The target is an AlpA family phage regulatory protein from Chromobacterium violaceum, possibly a single domain of it. The binder is a nanobody, a small single-domain antibody. Nobody has measured binding here: the structures and the verdicts on them are all computed. Residues are numbered sequentially along each chain shown, not by an antibody scheme.

Target: MPPHVITLPETGYIRQPLLVGEAKSGKPGILPFSVSTLWRRVRAGTFPAPIKLSDRVTAWKAEDIREWLDSQNRAA
Starting design: DVQLVESGGGLVQPGGSLRLSCAASESIFSTDIFAWYRQGPGEQRELVAVIPTEEYLIYADSVKGRFTISRDNAKNMVYLLMSNLRPEDTAVYYCNRILGGPWGQGTQVTVSS

Predicted complex (target, then binder):
């Protein structure tokens, strides 16, 4: 089966489905945790807070996601 | 913790190709999400490619169409096939699990005439 190829923006904004996937379609995200885990971590301050691009559009800065990922893989 | 060792880097001319390998110290599971990162001179480490499953491949915009990430769970290997290399691809390349353990030493890729 040919793979599905998805682009991760290096700049700009990342929406929730790219982070944690979509249950209805079975598409995975780049992070190994659920939607509920994502928001729990946002509330706890252990994951970057999103910004509102409009009243109905919430997204994360791509830079914040890359910095967060880098910080999670610490030196031993 | 899984230890990861990158290899396959080198000096290559623009337009050339390299295949990077990432060897895991123990069995990798199909549920592990692996990624390749790179860090250029004076730059922050950036995410290049992610492989959540064999069927879903995620690439940074700058490498899409030129780089291919793959995995062979039976051999405990993750790969990055780089084609049509450019000087701006010069970096130390790192492999890691998403939310994984410590960074390895990486493998240097230098694209220069």

How does the starting design sit? Its second binding loop, CDR2, lies along the target's strand from His4 to Leu8. The backbones of binder Glu55, Leu57 and Tyr59 hydrogen-bond with those of target His4, Ile6 and Leu8. Binder Ile58 points into a greasy patch of Ile6, Leu8, Leu18 and Ile30. From CDR3, Ile98 and Leu99 cover target Leu31, Pro32, Phe33, Leu69 and the aliphatic part of the helix around Trp68 and Gln72, while Pro102 touches Ala76 at the tail. At the side, framework Arg45 forms a salt bridge with target Asp70. This design is the first incumbent, and every trial changes the incumbent of its moment.

## Trial 1: positions 52, 58, 96 and 98

Q: What happens with Pro52Asn + Ile58Val in CDR2 and Asn96Ser + Ile98Val in CDR3?

A: The set underperforms in silico by a wide margin, and the incumbent stays. Before, Pro52 rested on target Pro28, Ile58 filled the greasy patch, and Ile98 covered Leu31 and Leu69; now the model finds no reliable pose. Both valines are smaller than isoleucine, so lost greasy contact may contribute, but no single mutation can be blamed.

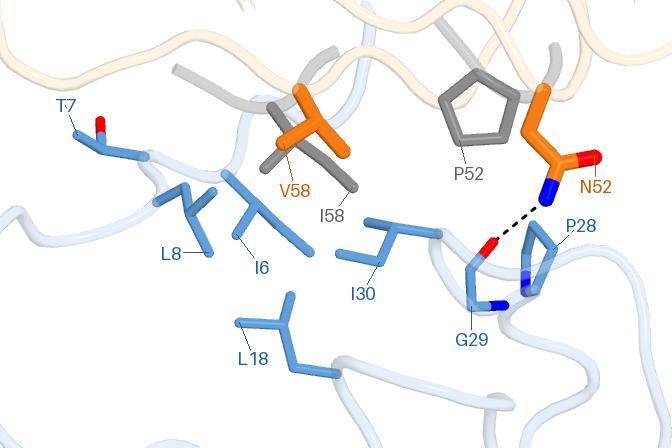
Close-up of Pro52Asn and Ile58Val, old side chains gray and new ones orange, with target residues including Leu8, Leu18, Pro28 and Ile30 in blue. In every panel, a dashed line is a polar contact in that particular model; the text goes by what most predictions agree on, which may be fewer bonds.

## Trial 2: positions 31, 54, 58 and 98

Q: And Thr31Lys in CDR1, Glu54Ala + Ile58Leu in CDR2, and Ile98Phe in CDR3?

A: This combination is predicted to destabilize the complex severely, so the incumbent is kept. Thr31 had no steady contact and Glu54 only grazed target Pro3, whereas Ile58 and Ile98 were both buried against greasy target residues. The new pose is too uncertain to read, and the four effects cannot be separated.

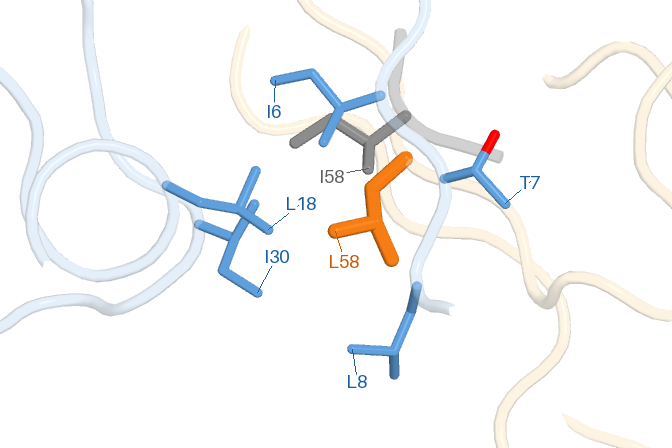
Close-up of Ile58Leu, with target residues Ile6, Thr7, Leu8, Leu18 and Ile30.

## Trial 3: position 55

Q: Does Glu55Ser, in CDR2, matter?

A: It underperforms in silico, and the incumbent holds. Glu55 pairs with target His4 through its backbone, a bond that serine could also make in principle. The variant has no dependable pose, and the contacts do not explain the drop.

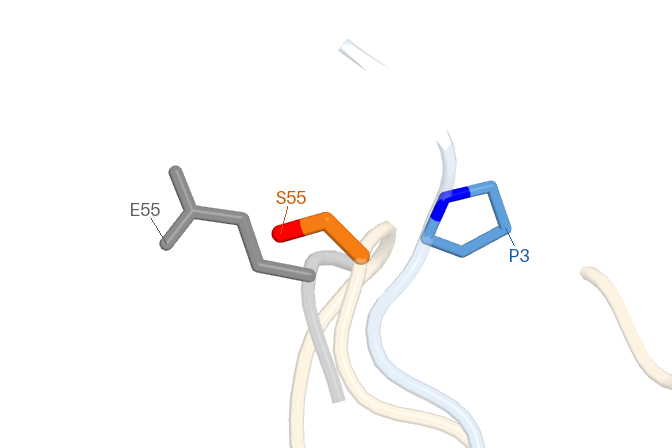
Close-up of Glu55Ser, with target residue Pro3.

## Trial 4: position 99

Q: Leu99Ile, in CDR3, swaps one greasy side chain for another of the same size. Is that harmless?

A: No: the complex is predicted to be strongly destabilized, and the incumbent remains. Leu99 sits among target Pro32, Phe33, Trp68 and Gln72, and no trustworthy placement emerges for isoleucine. Since size and greasiness are matched, the different branching is a likely reason.

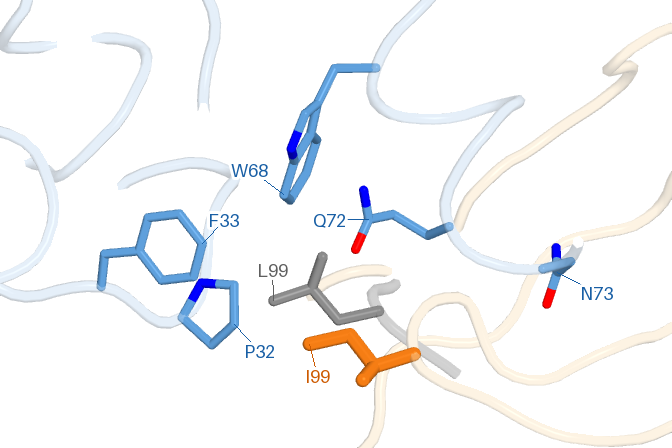
Close-up of Leu99Ile, with target residues Pro32, Phe33, Trp68, Gln72 and Asn73.

## Trial 5: position 98

Q: What does Ile98Phe do when made alone in CDR3?

A: Far from helping, it underperforms in silico by a large margin; the incumbent is unchanged. Ile98 lies against target Leu31 and Leu69, and with phenylalanine the interface is no longer modelled with confidence. The larger ring may simply be too bulky here.

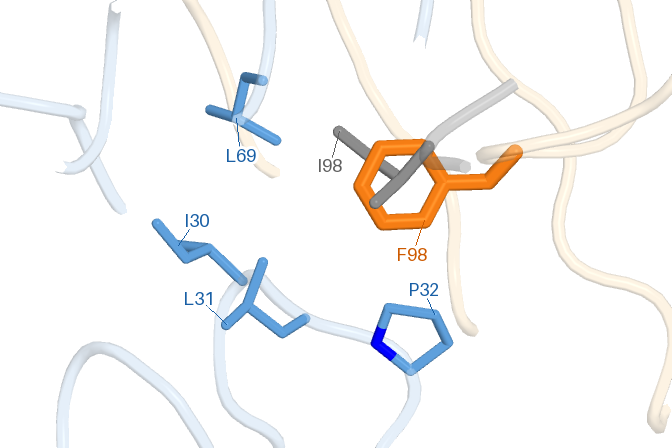
Close-up of Ile98Phe, with target residues Ile30, Leu31, Pro32 and Leu69.

## Trial 6: positions 56, 58, 100 and 102

Q: Consider Tyr56Leu + Ile58Arg in CDR2 with Gly100Arg + Pro102Asn in CDR3. How does it fare?

A: Much worse in silico than the incumbent, which survives. Tyr56 had covered target His4, Lys27 and Pro28, Ile58 the greasy patch, and Pro102 Ala76, while the backbone of Gly100 hydrogen-bonded to Asn73. No credible pose replaces these. A charged arginine is a plausible misfit in the greasy patch, though the trial does not isolate it.

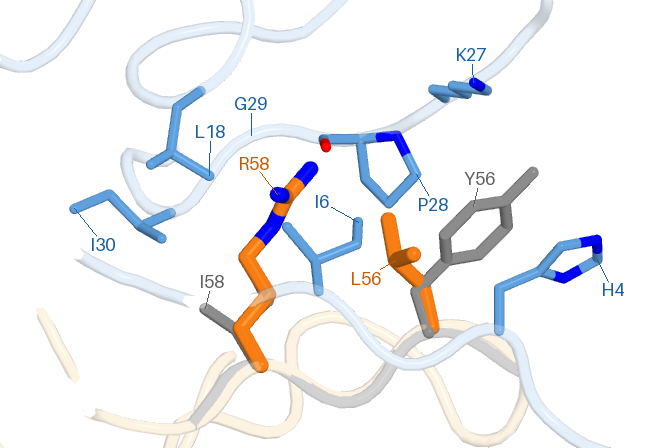
Close-up of Tyr56Leu and Ile58Arg laid onto the earlier design's pose, with target residues including His4, Ile6, Leu18, Lys27 and Ile30.

## Trial 7: position 50

Q: Can CDR2 take Val50Met?

A: The prediction is a heavily destabilized complex, and the incumbent stands. Val50 rests on target Ile30; for methionine the model gives no firm arrangement. Methionine is equally nonpolar but longer, so its extra length may be what fails to fit.

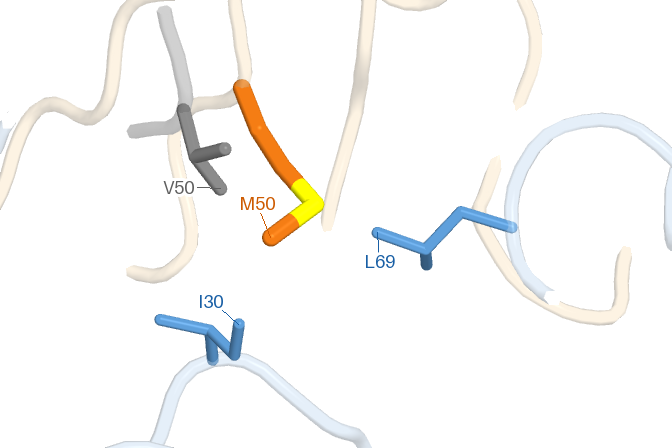
Close-up of Val50Met, with target residues Ile30 and Leu69.

## Trial 8: position 58

Q: What if Ile58Asn is the only mutation, at the center of CDR2?

A: It underperforms in silico by a wide margin, leaving the incumbent in place. Ile58 touched target Ile6, Leu8, Leu18 and Ile30, all nonpolar, and the asparagine version has no clear pose. A polar side chain probably pays a price for being buried there.

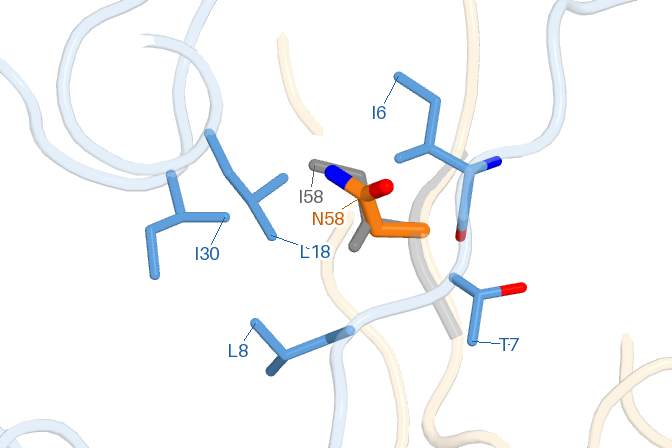
Close-up of Ile58Asn laid onto the earlier design's pose, with target residues Ile6, Thr7, Leu8, Leu18 and Ile30.

## Trial 9: position 102

Q: Pro102Arg changes the end of CDR3, beside the target's tail. What follows?

A: It outperforms the incumbent in silico by a wide margin and becomes the new one. Pro102 touched only target Ala76; Arg102 lies along Arg74, Ala75 and Ala76. Elsewhere, binder Asp1 gains a salt bridge with Arg74, and the backbones of binder Asp61 and Gly101 gain hydrogen bonds to Glu10 and Asn73. The longer side chain probably helps by covering more of the tail.

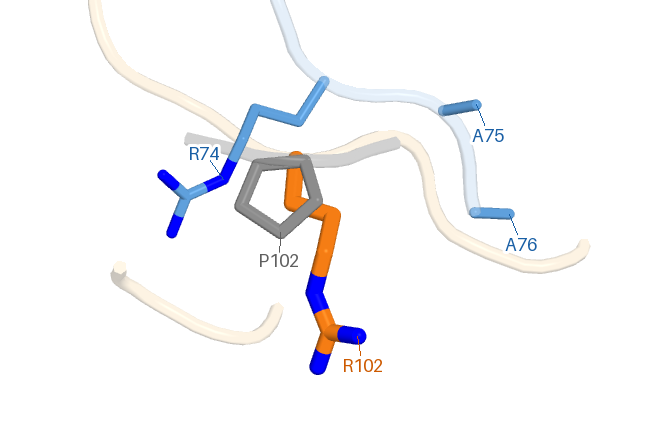
Close-up of Pro102Arg, with target residues Arg74, Ala75 and Ala76.

## Trial 10: positions 31, 33, 34 and 100

Q: Next come Thr31Ser + Ile33Tyr + Phe34Leu in CDR1 and Gly100Lys in CDR3. Better or worse?

A: Better: the set is predicted to stabilize the complex, and it is carried forward. Ile33 met only target Pro32, while Tyr33 spans Ile30, Leu31 and Pro32, as its larger ring might allow. Positions 31 and 34 make no steady contact before or after. There are costs, too: residue 100 loses its backbone bond to Asn73, and Ile58 loses Leu8 and Leu18. Credit belongs to the set, not to any one member.

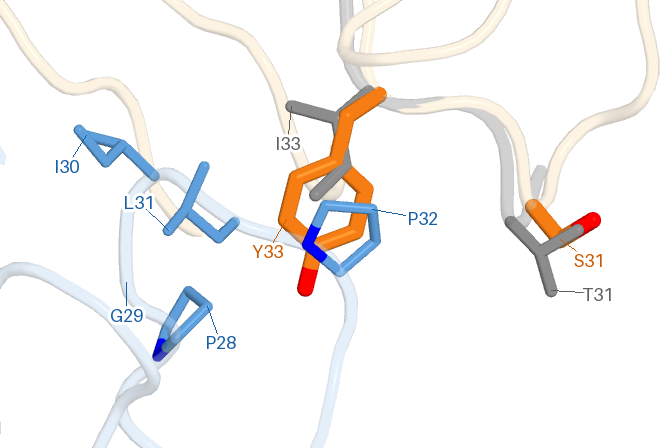
Close-up of Thr31Ser and Ile33Tyr, with target residues Pro28, Gly29, Ile30, Leu31 and Pro32.

## Trial 11: position 55

Q: How does Glu55Ser behave in this new setting?

A: It is neutral, performing about the same in silico, so the incumbent is retained. The backbone pairing with target His4 is identical with either residue. That fits a position where the side chain contributes little, though the same mutation scored worse in the starting design.

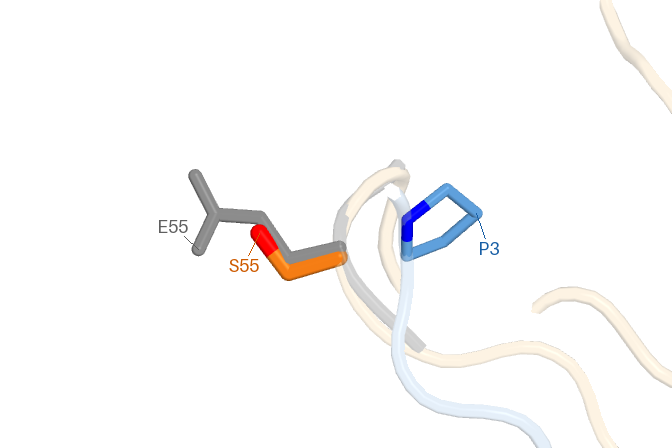
Close-up of Glu55Ser in the later incumbent, with target residue Pro3.

## Trial 12: position 57

Q: Would an aromatic ring serve CDR2 better, through Leu57Tyr?

A: It underperforms in silico, and the incumbent keeps its place. Tyr57 preserves everything Leu57 did: contact with target Pro3 and backbone bonds with His4 and Ile6. The losses are elsewhere, as binder Val50 leaves Ile30 and the Gly101 backbone gives up Asn73. The bulkier side chain may have shifted its surroundings slightly.

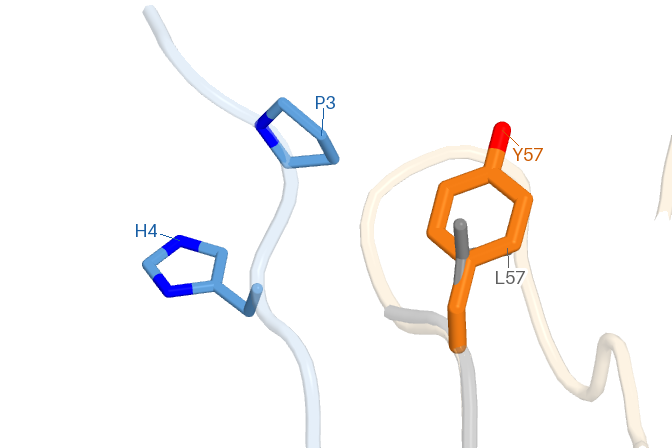
Close-up of Leu57Tyr, with target residues Pro3 and His4.

## Trial 13: position 56

Q: Can a smaller ring do the same job in Tyr56His?

A: Not according to the model, which predicts a destabilized complex; the incumbent continues. His56 still meets target His4 and Pro28 but gives up Lys27. Two contacts appear elsewhere, Leu57 with Val5 and the Leu99 backbone with Asn73, without rescuing the result. Reduced coverage by the smaller ring is the likely reason.

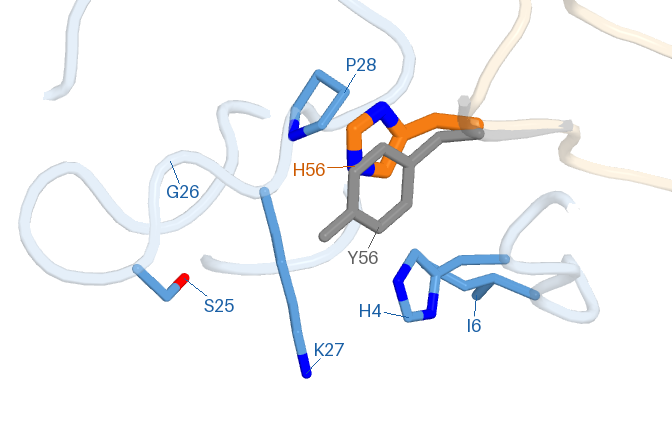
Close-up of Tyr56His, with target residues including His4, Ile6, Lys27 and Pro28.

## Trial 14: positions 33, 52, 57 and 96

Q: What of Tyr33Phe in CDR1, Pro52Lys + Leu57Val in CDR2, and Asn96Tyr in CDR3?

A: Together they underperform in silico by a wide margin, and the incumbent is untouched. Tyr33 had spanned target Ile30 to Pro32, Pro52 had rested on Pro28, and Leu57 had met Pro3; none of this can be placed reliably now. Lysine puts a charge where a compact nonpolar residue sat, one possible cause among four.

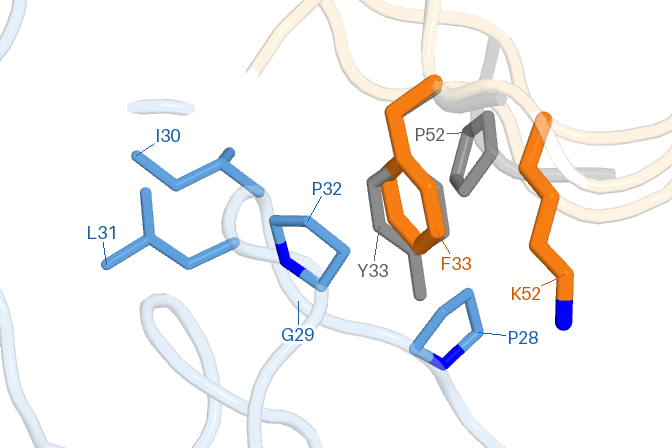
Close-up of Tyr33Phe and Pro52Lys laid onto the earlier design's pose, with target residues Pro28, Gly29, Ile30, Leu31 and Pro32.

## Trial 15: position 58

Q: Ile58Phe puts a larger greasy side chain at the center of CDR2. Does it fit?

A: It does in the model: the mutation outperforms the incumbent and replaces it. Ile58 was touching target Ile6, Gly29 and Ile30; Phe58 keeps these and adds Leu8 and Leu18. Binder Ile98 also gains Leu69, although Glu46 loses Arg66 and Leu47 loses Ile30. The bigger nonpolar ring probably fills the patch more fully.

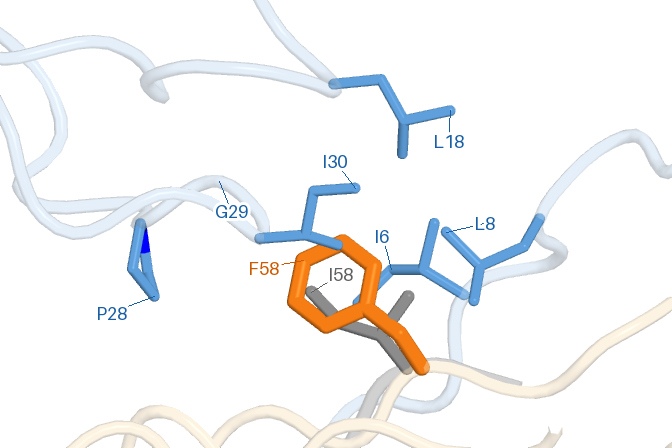
Close-up of Ile58Phe, with target residues Ile6, Leu8, Leu18, Pro28, Gly29 and Ile30.

## Trial 16: position 98

Q: Does Ile98Trp, in CDR3, bring a similar result?

A: No, it is predicted to destabilize the complex badly, and the incumbent stays. Trp98 keeps target Pro32 and Leu69 and even adds a hydrogen bond to the backbone of Ile30. Yet binder Arg45 loses its salt bridge with Asp70, and Gln44 its hydrogen bond to Arg66. The large side chain may be displacing the neighboring framework.

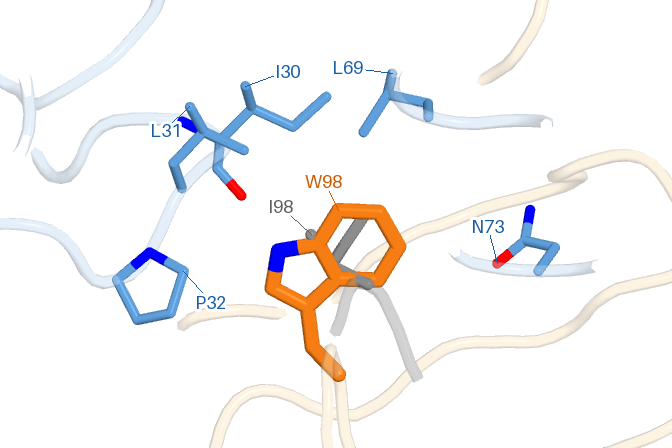
Close-up of Ile98Trp, with target residues Ile30, Leu31, Pro32, Leu69 and Asn73.

## The final design

The last incumbent, from trial 15, is the overall best, and it far outperforms the starting design in silico. It carries Thr31Ser + Ile33Tyr + Phe34Leu + Ile58Phe + Gly100Lys + Pro102Arg.

Final design: DVQLVESGGGLVQPGGSLRLSCAASESIFSSDYLAWYRQGPGEQRELVAVIPTEEYLFYADSVKGRFTISRDNAKNMVYLLMSNLRPEDTAVYYCNRILKGRWGQGTQVTVSS

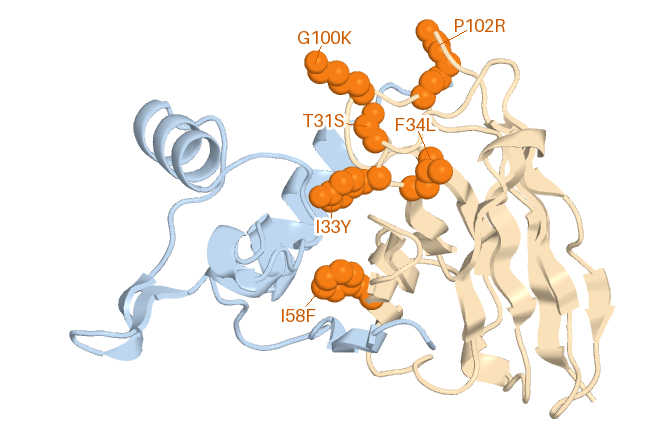
The whole final complex, target pale blue and binder pale orange, with the side chains that differ from the start shown as orange spheres.

## What this target wants from a binder

The predictions favor a CDR2 that pairs along the target's His4 to Leu8 strand and places a large nonpolar side chain at position 58. Phenylalanine does best there, and asparagine alone fails; valine, leucine and arginine appear only in failed groups. Nearby, valine suits position 50 better than methionine, leucine suits 57 better than tyrosine, and tyrosine suits 56 better than histidine. Position 55 works through its backbone, and its side chain matters less in the later design than at the start.

In CDR3, the predictions favor precise shape over bulk: isoleucine at 98, where phenylalanine and tryptophan each fail alone, and leucine at 99, where even isoleucine fails. At 102, a long arginine reaching along the target's tail is strongly favored over proline. Tyrosine at 33 looks useful across Ile30 to Pro32, but it arrived with other mutations, as did lysine at 100, so their separate worth is unknown. Arg45 facing target Asp70 and Asp1 facing Arg74 are sensible charge pairs to keep, though neither was mutated.

What to avoid, then, is a polar residue in the greasy patch around Ile6, Leu18 and Ile30, and extra bulk at position 98.